# Substitutions at a nanobody–acyltransferase interface

The surface covered on this Bacteroidales acyltransferase spans a hydrophobic patch on its strands, loops rich in charged residues, and a helix bearing both greasy and acidic side chains. The binder is a nanobody of 113 residues. All structures here are computed, and changes in binding are predictions rather than measurements.

Target sequence: MIKQFFKRHFHFLIMLRAYFRYVYNTHIKVTKRSAYGYMSPNTIIEPPIFWTNQSLVYLDTCKIRRGMVLINSAGKFVVKKYSAIALNCTVVTGNHKPTVGVPHLVLGSAHINDTESDIIVEEEVWIGMNCTLLCGAHIGRGAIIGACSMVNKEIPPYAVAVGSPARVIASVFTIDEIIKHEERIYPEKERFSRVFLEELFATYFEGKKSIGLDNLSGDLEEIVRNKKAQFGLVY

Starting nanobody: QVQLQESGGGLVQAGGSLRLSCAASGNIIGPASMGWYRQAPGKEREFVAAINIGGSTNYADSVKGRFTISRDNAKNTVYLQMNSLKPEDTAVYYCASRYSGYWGQGTQVTVSS

In silico complex, binder last:
Amino acid sequence: MIKQFFKRHFHFLIMLRAYFRYVYNTHIKVTKRSAYGYMSPNTIIEPPIFWTNQSLVYLDTCKIRRGMVLINSAGKFVVKKYSAIALNCTVVTGNHKPTVGVPHLVLGSAHINDTESDIIVEEEVWIGMNCTLLCGAHIGRGAIIGACSMVNKEIPPYAVAVGSPARVIASVFTIDEIIKHEERIYPEKERFSRVFLEELFATYFEGKKSIGLDNLSGDLEEIVRNKKAQFGLVY
Amino acid sequence: QVQLQESGGGLVQAGGSLRLSCAASGNIIGPASMGWYRQAPGKEREFVAAINIGGSTNYADSVKGRFTISRDNAKNTVYLQMNSLKPEDTAVYYCASRYSGYWGQGTQVTVSS
Repeated sequence: MIKQFFKRHFHFLIMLRAYFRYVYNTHIKVTKRSAYGYMSPNTIIEPPIFWTNQSLVYLDTCKIRRGMVLINSAGKFVVKKYSAIALNCTVVTGNHKPTVGVPHLVLGSAHINDTESDIIVEEEVWIGMNCTLLCGAHIGRGAIIGACSMVNKEIPPYAVAVGSPARVIASVFTIDEIIKHEERIYPEKERFSRVFLEELFATYFEGKKSIGLDNLSGDLEEIVRNKKAQFGLVY
Repeated sequence: QVQLQESGGGLVQAGGSLRLSCAASGNIIGPASMGWYRQAPGKEREFVAAINIGGSTNYADSVKGRFTISRDNAKNTVYLQMNSLKPEDTAVYYCASRYSGYWGQGTQVTVSS
């Protein structure tokens, strides 16, 4: 009876410590900029967030809503400026290759034939809620990933991509609209050239429509100016 | 800021070979989708070859079987091996970071008959 009493109290204290460690890691540590590979001062994150290896996370002038889970060991997760990631997204940089004679239970711990890749979210990407980014994902500037999508390969710049696996269904803008858009937002040497955009559209957007608008004027400009100031944007 | 510098261009006889290099420097945070483009005098710039992050390659029809794109991630360098060169391959060759908008200055390739 005394031995059973101490065994139960010891297990309860172990569970309490594990619980508080989890809460600290998902709510407190994730706000510490020095624990990141890089985190700009104007990046916004919303706990809870679970980073397996926070030192390989690079965040520049972006917003990540609550519920993010990153599973990585050596893979970098990079989110470039002006990107926004909605609620409950999952990112996995590694892949355990099924190997004849190795049961799947031990595959992850045995680390036989593993692959791992960096996952890069380029500038101005909008990722919808409940998306999954897997090993091989790279999302080009200005792309939109529809809610509940899975990305496991490159998504071209300015693509609207949806599904599991994600497929390009539209462009965000026309070529002329991209040029006008980037003239307002990006320094000249970071802008896509017309020759690249023509190749991009011939490759990925033939027969597809664009979804964006070119109607910024008057009252809309003032609204945008006020929101840009709230994020500390200077362009 | 990423900076791209091409090298390895020059004069070569038809049927010969050249290897172009593109070295990336600056604030590089992981691999990128890279490409080679070329512009002949009086013509518009055209696509030649691309290599994505996972190593998949794509080629213009005019260079398939003759050109090979490759990369060395440790050196942040992309290569274009050009074999069986023809006079119509004469151009300034540019490398580009395809999904980030950066371009190199270009290197001249001249194929004499």

Numbering runs sequentially along each chain, without an antibody numbering scheme. Each round alters the nanobody and compares it with the parent sequence, the best design up to that point.

## Round 1: I29L and R98I

The I29L/R98I variant is predicted to be a much worse binder than the parent sequence. In the parent, I29 of CDR1 rests on target Y58 and V78, while R98 of CDR3 lies against target F196 and forms a salt bridge with E199. Isoleucine cannot supply that charge. The variant cannot be placed reliably on the target, so its contacts are unknown.

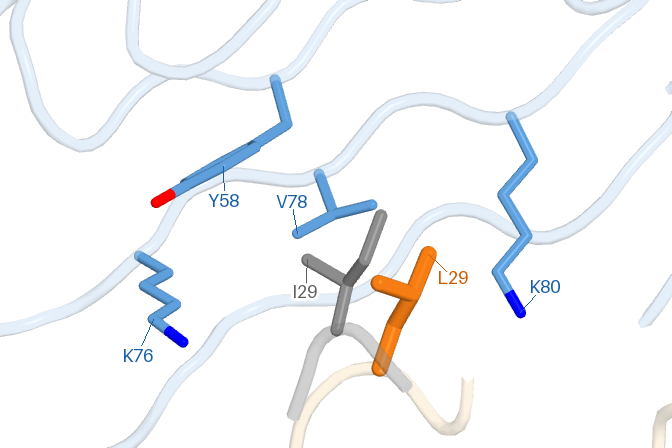
I29L overlaid on the parent's pose near target Y58 and V78, with the old side chain gray, the new one orange and target residues blue. These views use one predicted model apiece and draw its polar contacts as dashes; the text follows the consensus of the predictions, so the two can differ.

## Round 2: I53T and Y99F

With I53T and Y99F, predicted association is disfavored relative to the parent sequence. I53 of CDR2 touches target H138 and makes a backbone hydrogen bond to E154. Y99 of CDR3 lies against target H138, G140, P156 and P157, and hydrogen-bonds to E154. The variant's pose is uncertain, but the smaller threonine or the missing tyrosine hydroxyl could be responsible.

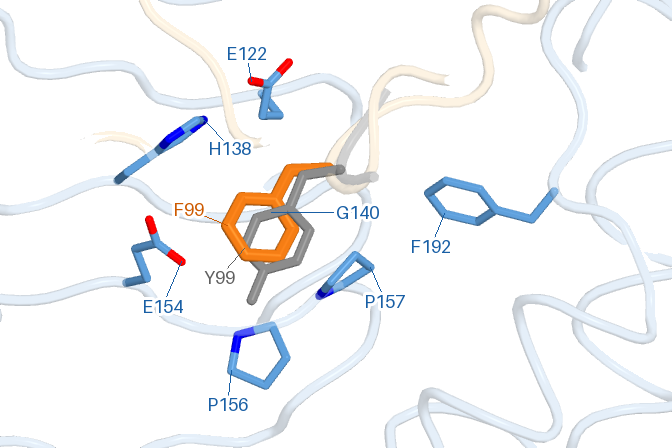
Y99F among target H138, G140, E154 and P157.

## Round 3: R98L and Y99F

Variant R98L/Y99F is predicted to be strongly affinity-lowering. No dependable pose emerges. These CDR3 substitutions remove the groups that engage target E199 and E154, suggesting that hydrophobic bulk alone serves this acidic surface poorly.

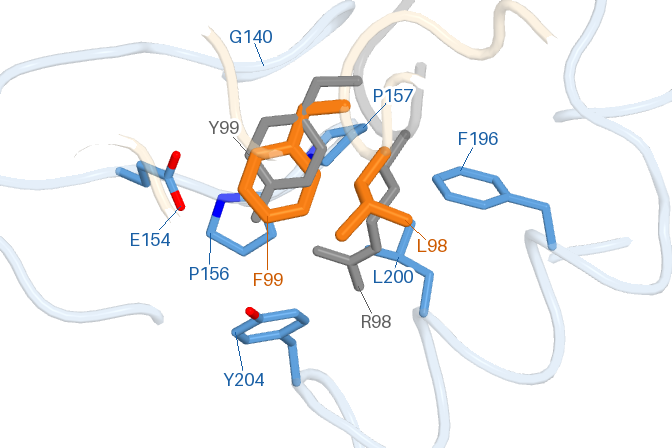
R98L and Y99F near target E154, P157 and F196.

## Round 4: P31W and S100R

It would seem that P31W with S100R leaves predicted affinity far lower. P31 of CDR1 only grazes target D118 and I120, and S100 of CDR3 has a backbone hydrogen bond to target R141. Both replacements are much larger and may not fit, though the model is too uncertain to show a clash.

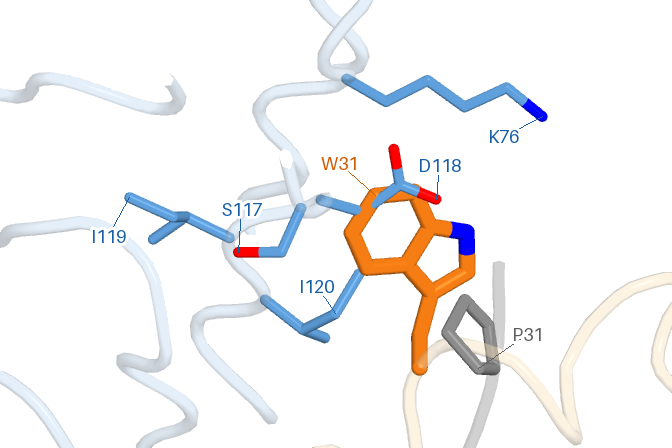
P31W overlaid on the parent's pose beside target D118 and I120.

## Round 5: G30D and G101F

Modelled binding after G30D and G101F deteriorates sharply. G30 of CDR1 sits at the edge of target D118, and G101 of CDR3 skims the target loop from K189 to F192. The variant has no settled pose. Aspartate may be repelled by D118, while phenylalanine may crowd the loop.

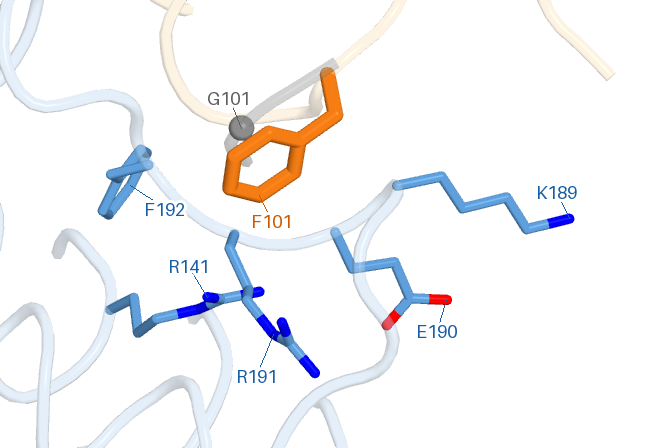
G101F beside target K189, E190, R191 and F192.

## Round 6: I29Y and S100W

The I29Y/S100W variant is expected to bind far more weakly than the parent sequence. Large rings replace the isoleucine against target Y58 and V78 and the serine beside target R141. Crowding is conceivable, but the new contacts are unresolved, and size would not explain the similar result with leucine at 29.

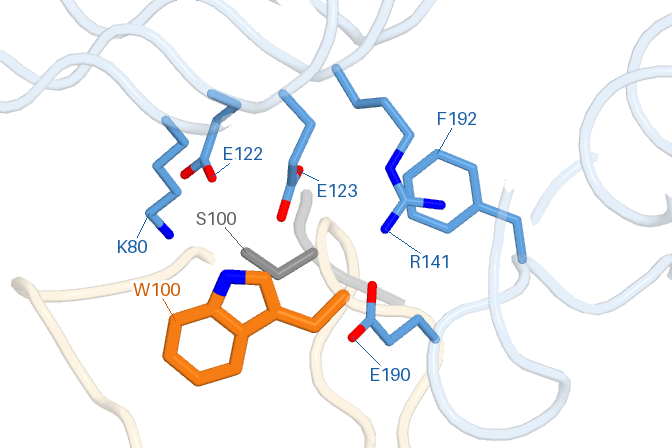
S100W near target E122, E123 and R141.

## Round 7: R98F and S100D

For the binder carrying R98F and S100D, computed association is heavily disfavored. Phenylalanine might suit target F196, but it cannot keep the salt bridge to E199. Aspartate also brings negative charge to an already acidic region. Neither explanation can be checked, since the binder's placement is unreliable.

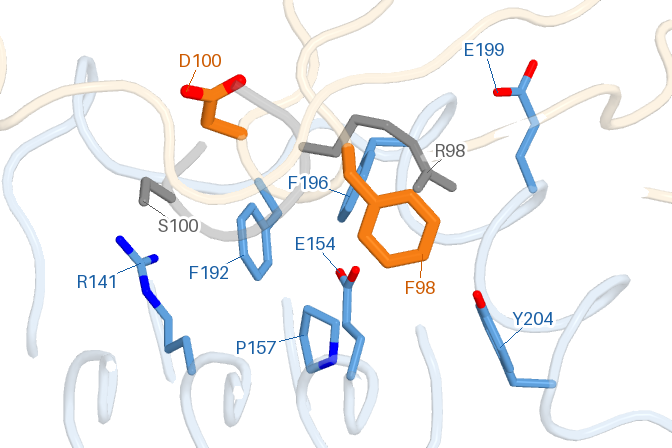
R98F and S100D near target R141, F196 and E199.

## Round 8: N52K and G101I

Variant N52K/G101I is predicted to lower affinity greatly. N52 of CDR2 touches target E154, so lysine might seem a natural partner, yet no convincing complex results. Any benefit could be masked by the branched isoleucine replacing glycine beside the target's K189–F192 loop.

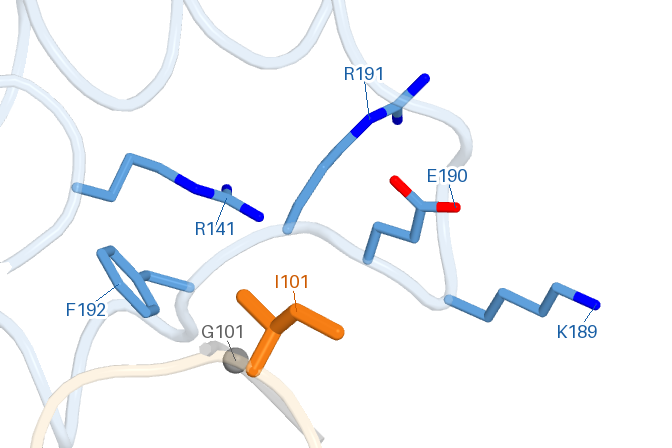
G101I beside target E190, R191 and F192.

## Round 9: N52S and G101R

Together, N52S and G101R appear to leave modelled affinity much lower, with the pose again in doubt. Serine shortens the side chain that meets target E154, and arginine adds a long one near target R191. Three chemically different replacements of G101 have now accompanied large losses, hinting that this position needs glycine's small size or flexibility.

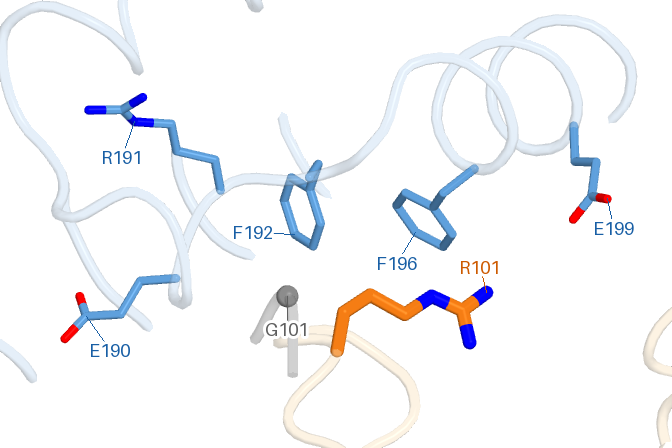
G101R near target E190, R191 and F192.

## Round 10: S33L and R98E

Predicted binding falls steeply after S33L and R98E. S33 of CDR1 makes only glancing contact with target H138 and E154. Although the variant's geometry is undetermined, glutamate at 98 would replace attraction to target E199 with repulsion, which plausibly contributes.

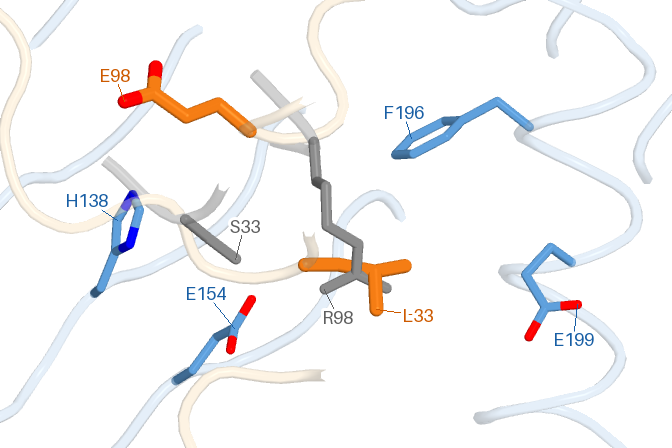
S33L and R98E near target H138, E154, F196 and E199.

## Round 11: P31T and S100A

The P31T/S100A variant is modelled as a far poorer binder than the parent sequence, and its position on the target is unclear. P31 scarcely reaches target D118 and I120, and alanine could in principle keep the backbone bond from 100 to target R141. The contacts do not explain this loss.

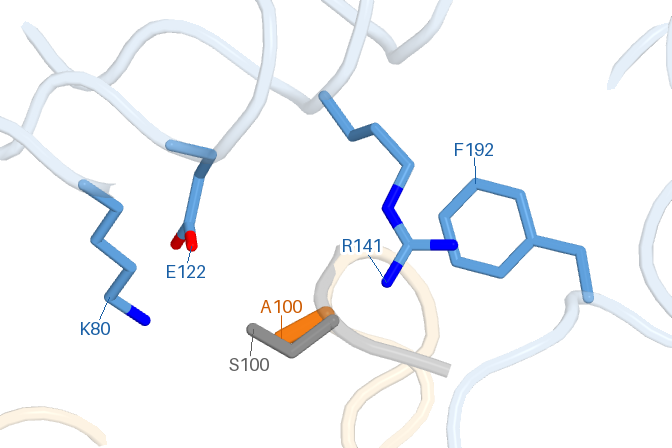
S100A near target E122, R141 and F192.

## Round 12: G30S and Y99R

With G30S and Y99R, predicted association is strongly favored over the parent sequence. S30 now rests against target I120. R99 forms a salt bridge with target E154, where tyrosine offered a hydrogen bond, and makes a backbone-to-backbone hydrogen bond with R141. It also touches target E122, G140 and P157. A positive side chain plausibly suits this site between glutamates, though the gain belongs to both substitutions together.

Other contacts shift too. Binder I28 takes over from I29 against target Y58 and V78, G101 gains a backbone-to-backbone bond with target R191, and framework Y37 loses its hydrogen bond to target E199. Both substitutions are carried forward into the new parent sequence.

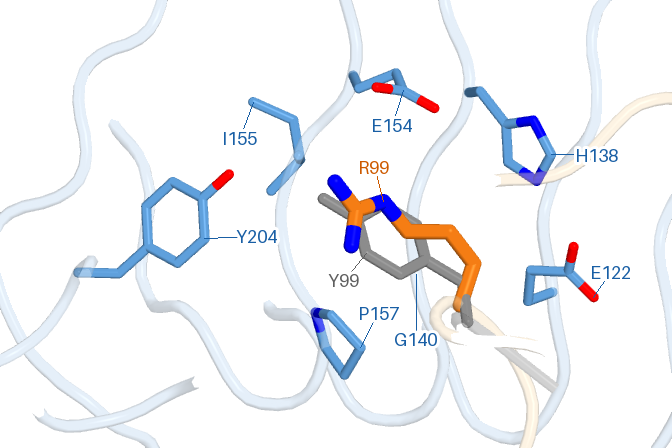
Y99R among target E122, G140, E154 and P157.

## Round 13: R98S and S100A

Variant R98S/S100A is computed to be strongly affinity-lowering and lacks a trustworthy pose. Serine at 98 gives up both the reach to target F196 and the charge that pairs with E199. In this parent, S100 hydrogen-bonds to target E123, presumably through the hydroxyl that alanine lacks.

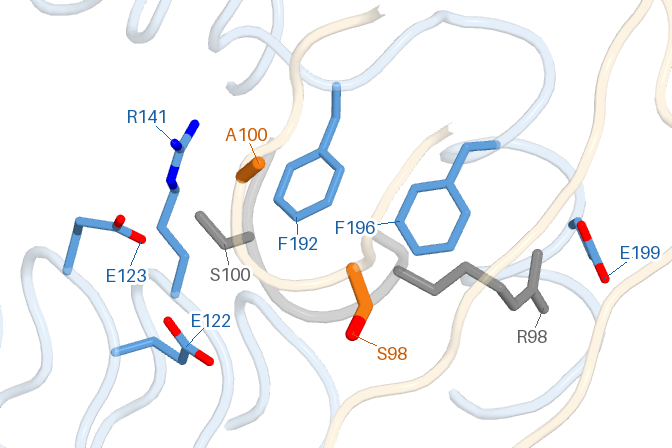
R98S and S100A overlaid on the parent's pose near target E123, F196 and E199.

## Round 14: G101T and Y102F

It would seem that G101T with Y102F leaves expected affinity far lower. In CDR3, G101 bonds to the backbone of target R191, and Y102 leans on target E190. The variant cannot be positioned with assurance, but threonine may disturb the close backbone approach, and phenylalanine removes a hydroxyl near an acidic residue.

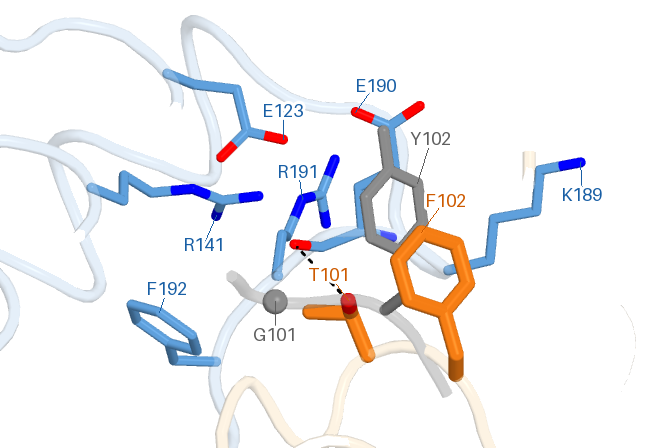
G101T and Y102F beside target K189, E190 and R191.

## Round 15: S30V and R99K

Computed binding after S30V and R99K deteriorates markedly, leaving no well-defined complex. Valine replaces the small polar side chain against target I120. Lysine keeps the charge that pairs with target E154, but lacks arginine's broad guanidinium group. Preserving that charge is therefore not enough in this pair, although valine could be the cause.

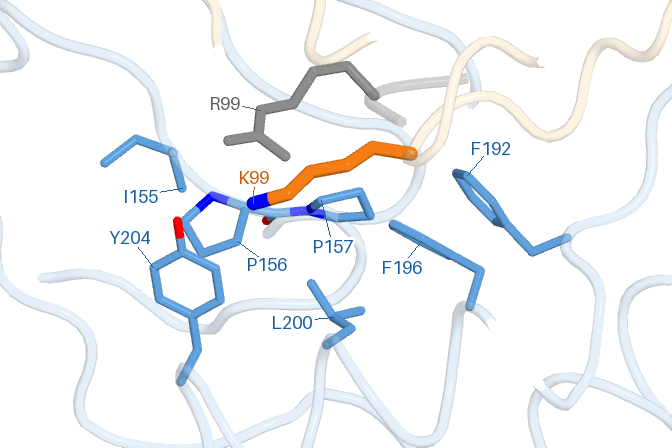
R99K overlaid on the parent's pose near target P156, P157 and F196.

## Round 16: I28P and N58K

The I28P/N58K variant is predicted to be a much better binder than the parent sequence. P28 of CDR1 keeps isoleucine's contacts with target Y58 and V78 and adds K76. Its ring may also stiffen the loop. In the binder's CDR2, N58 only brushed target E199, whereas K58 forms a salt bridge with it. Either change could drive the gain, and both join the parent sequence.

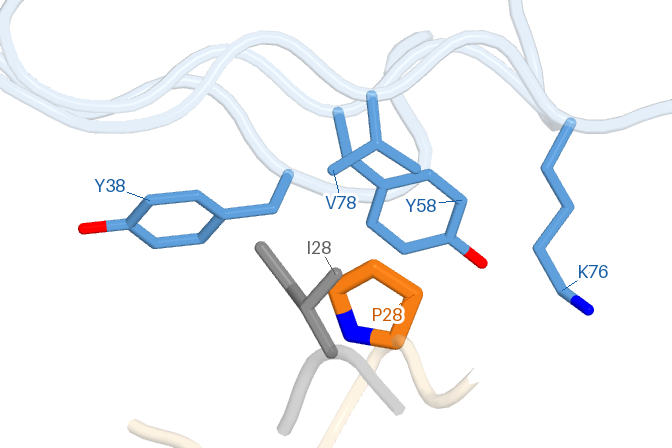
I28P against target Y58, K76 and V78.

## Round 17: G101W and Y102T

For the binder carrying G101W and Y102T, modelled association is strongly disfavored relative to the parent sequence. Tryptophan adds bulk where glycine meets the backbone of target R191, and threonine removes the ring lying against target E190. The new pose is doubtful, but the result fits the other G101 variants.

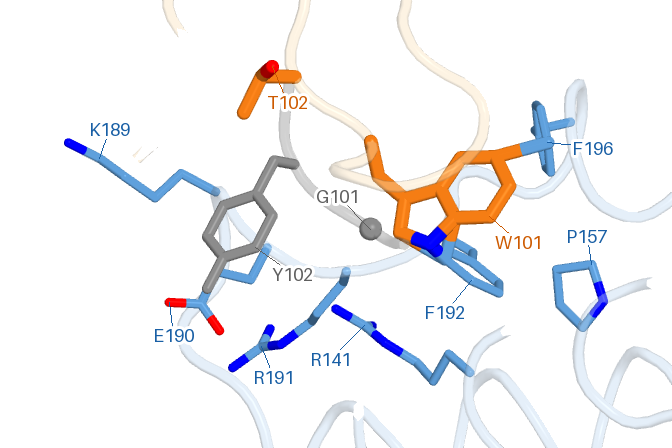
G101W and Y102T near target E190, R191 and F192.

## The resulting design

The best design comes from round 16 and carries I28P, G30S, N58K and Y99R. Its interface is modelled with confidence, and it is predicted to bind far better than the starting nanobody.

Final nanobody: QVQLQESGGGLVQAGGSLRLSCAASGNPISPASMGWYRQAPGKEREFVAAINIGGSTKYADSVKGRFTISRDNAKNTVYLQMNSLKPEDTAVYYCASRRSGYWGQGTQVTVSS

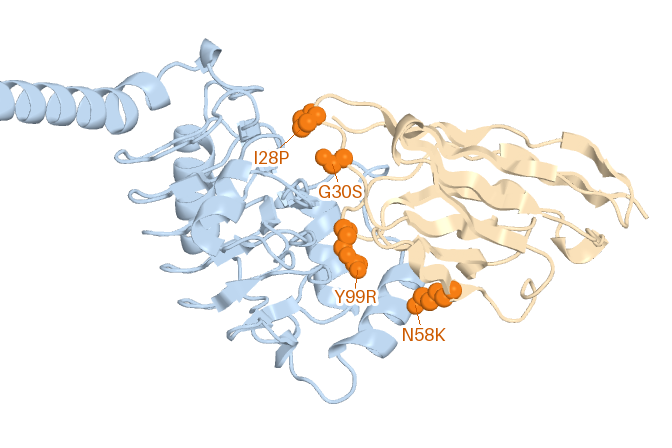
The whole complex, with the target pale blue, the binder pale orange and side chains that differ from the start as orange spheres.

## What this target wants from a binder

Because substitutions come in pairs, each single-position preference is an inference. The predictions favor positive side chains facing the target's glutamates: binder R99 at E154, and R98 and K58 at E199. R98 also lies against target F196.

The rest of CDR3 is best kept close to its original form. Binder S100 offers a hydrogen bond to target E123, G101 meets the backbone of R191, and Y102 covers E190. Framework W103 adds hydrogen bonds to the backbone of target K189 and R191.

In CDR1, the predictions favor compact residues: nonpolar P28 against target Y58, K76 and V78, and polar S30, which touches I120 and hydrogen-bonds to D118 in the final model. Binder I53 against target H138 and E154, and framework Y37 and R45 against V195, complete the interface.

The predictions argue against neutral or acidic residues at binder position 98, any side chain at 101, and replacing S100. A lightly contacting position should not be assumed to have room for a larger residue.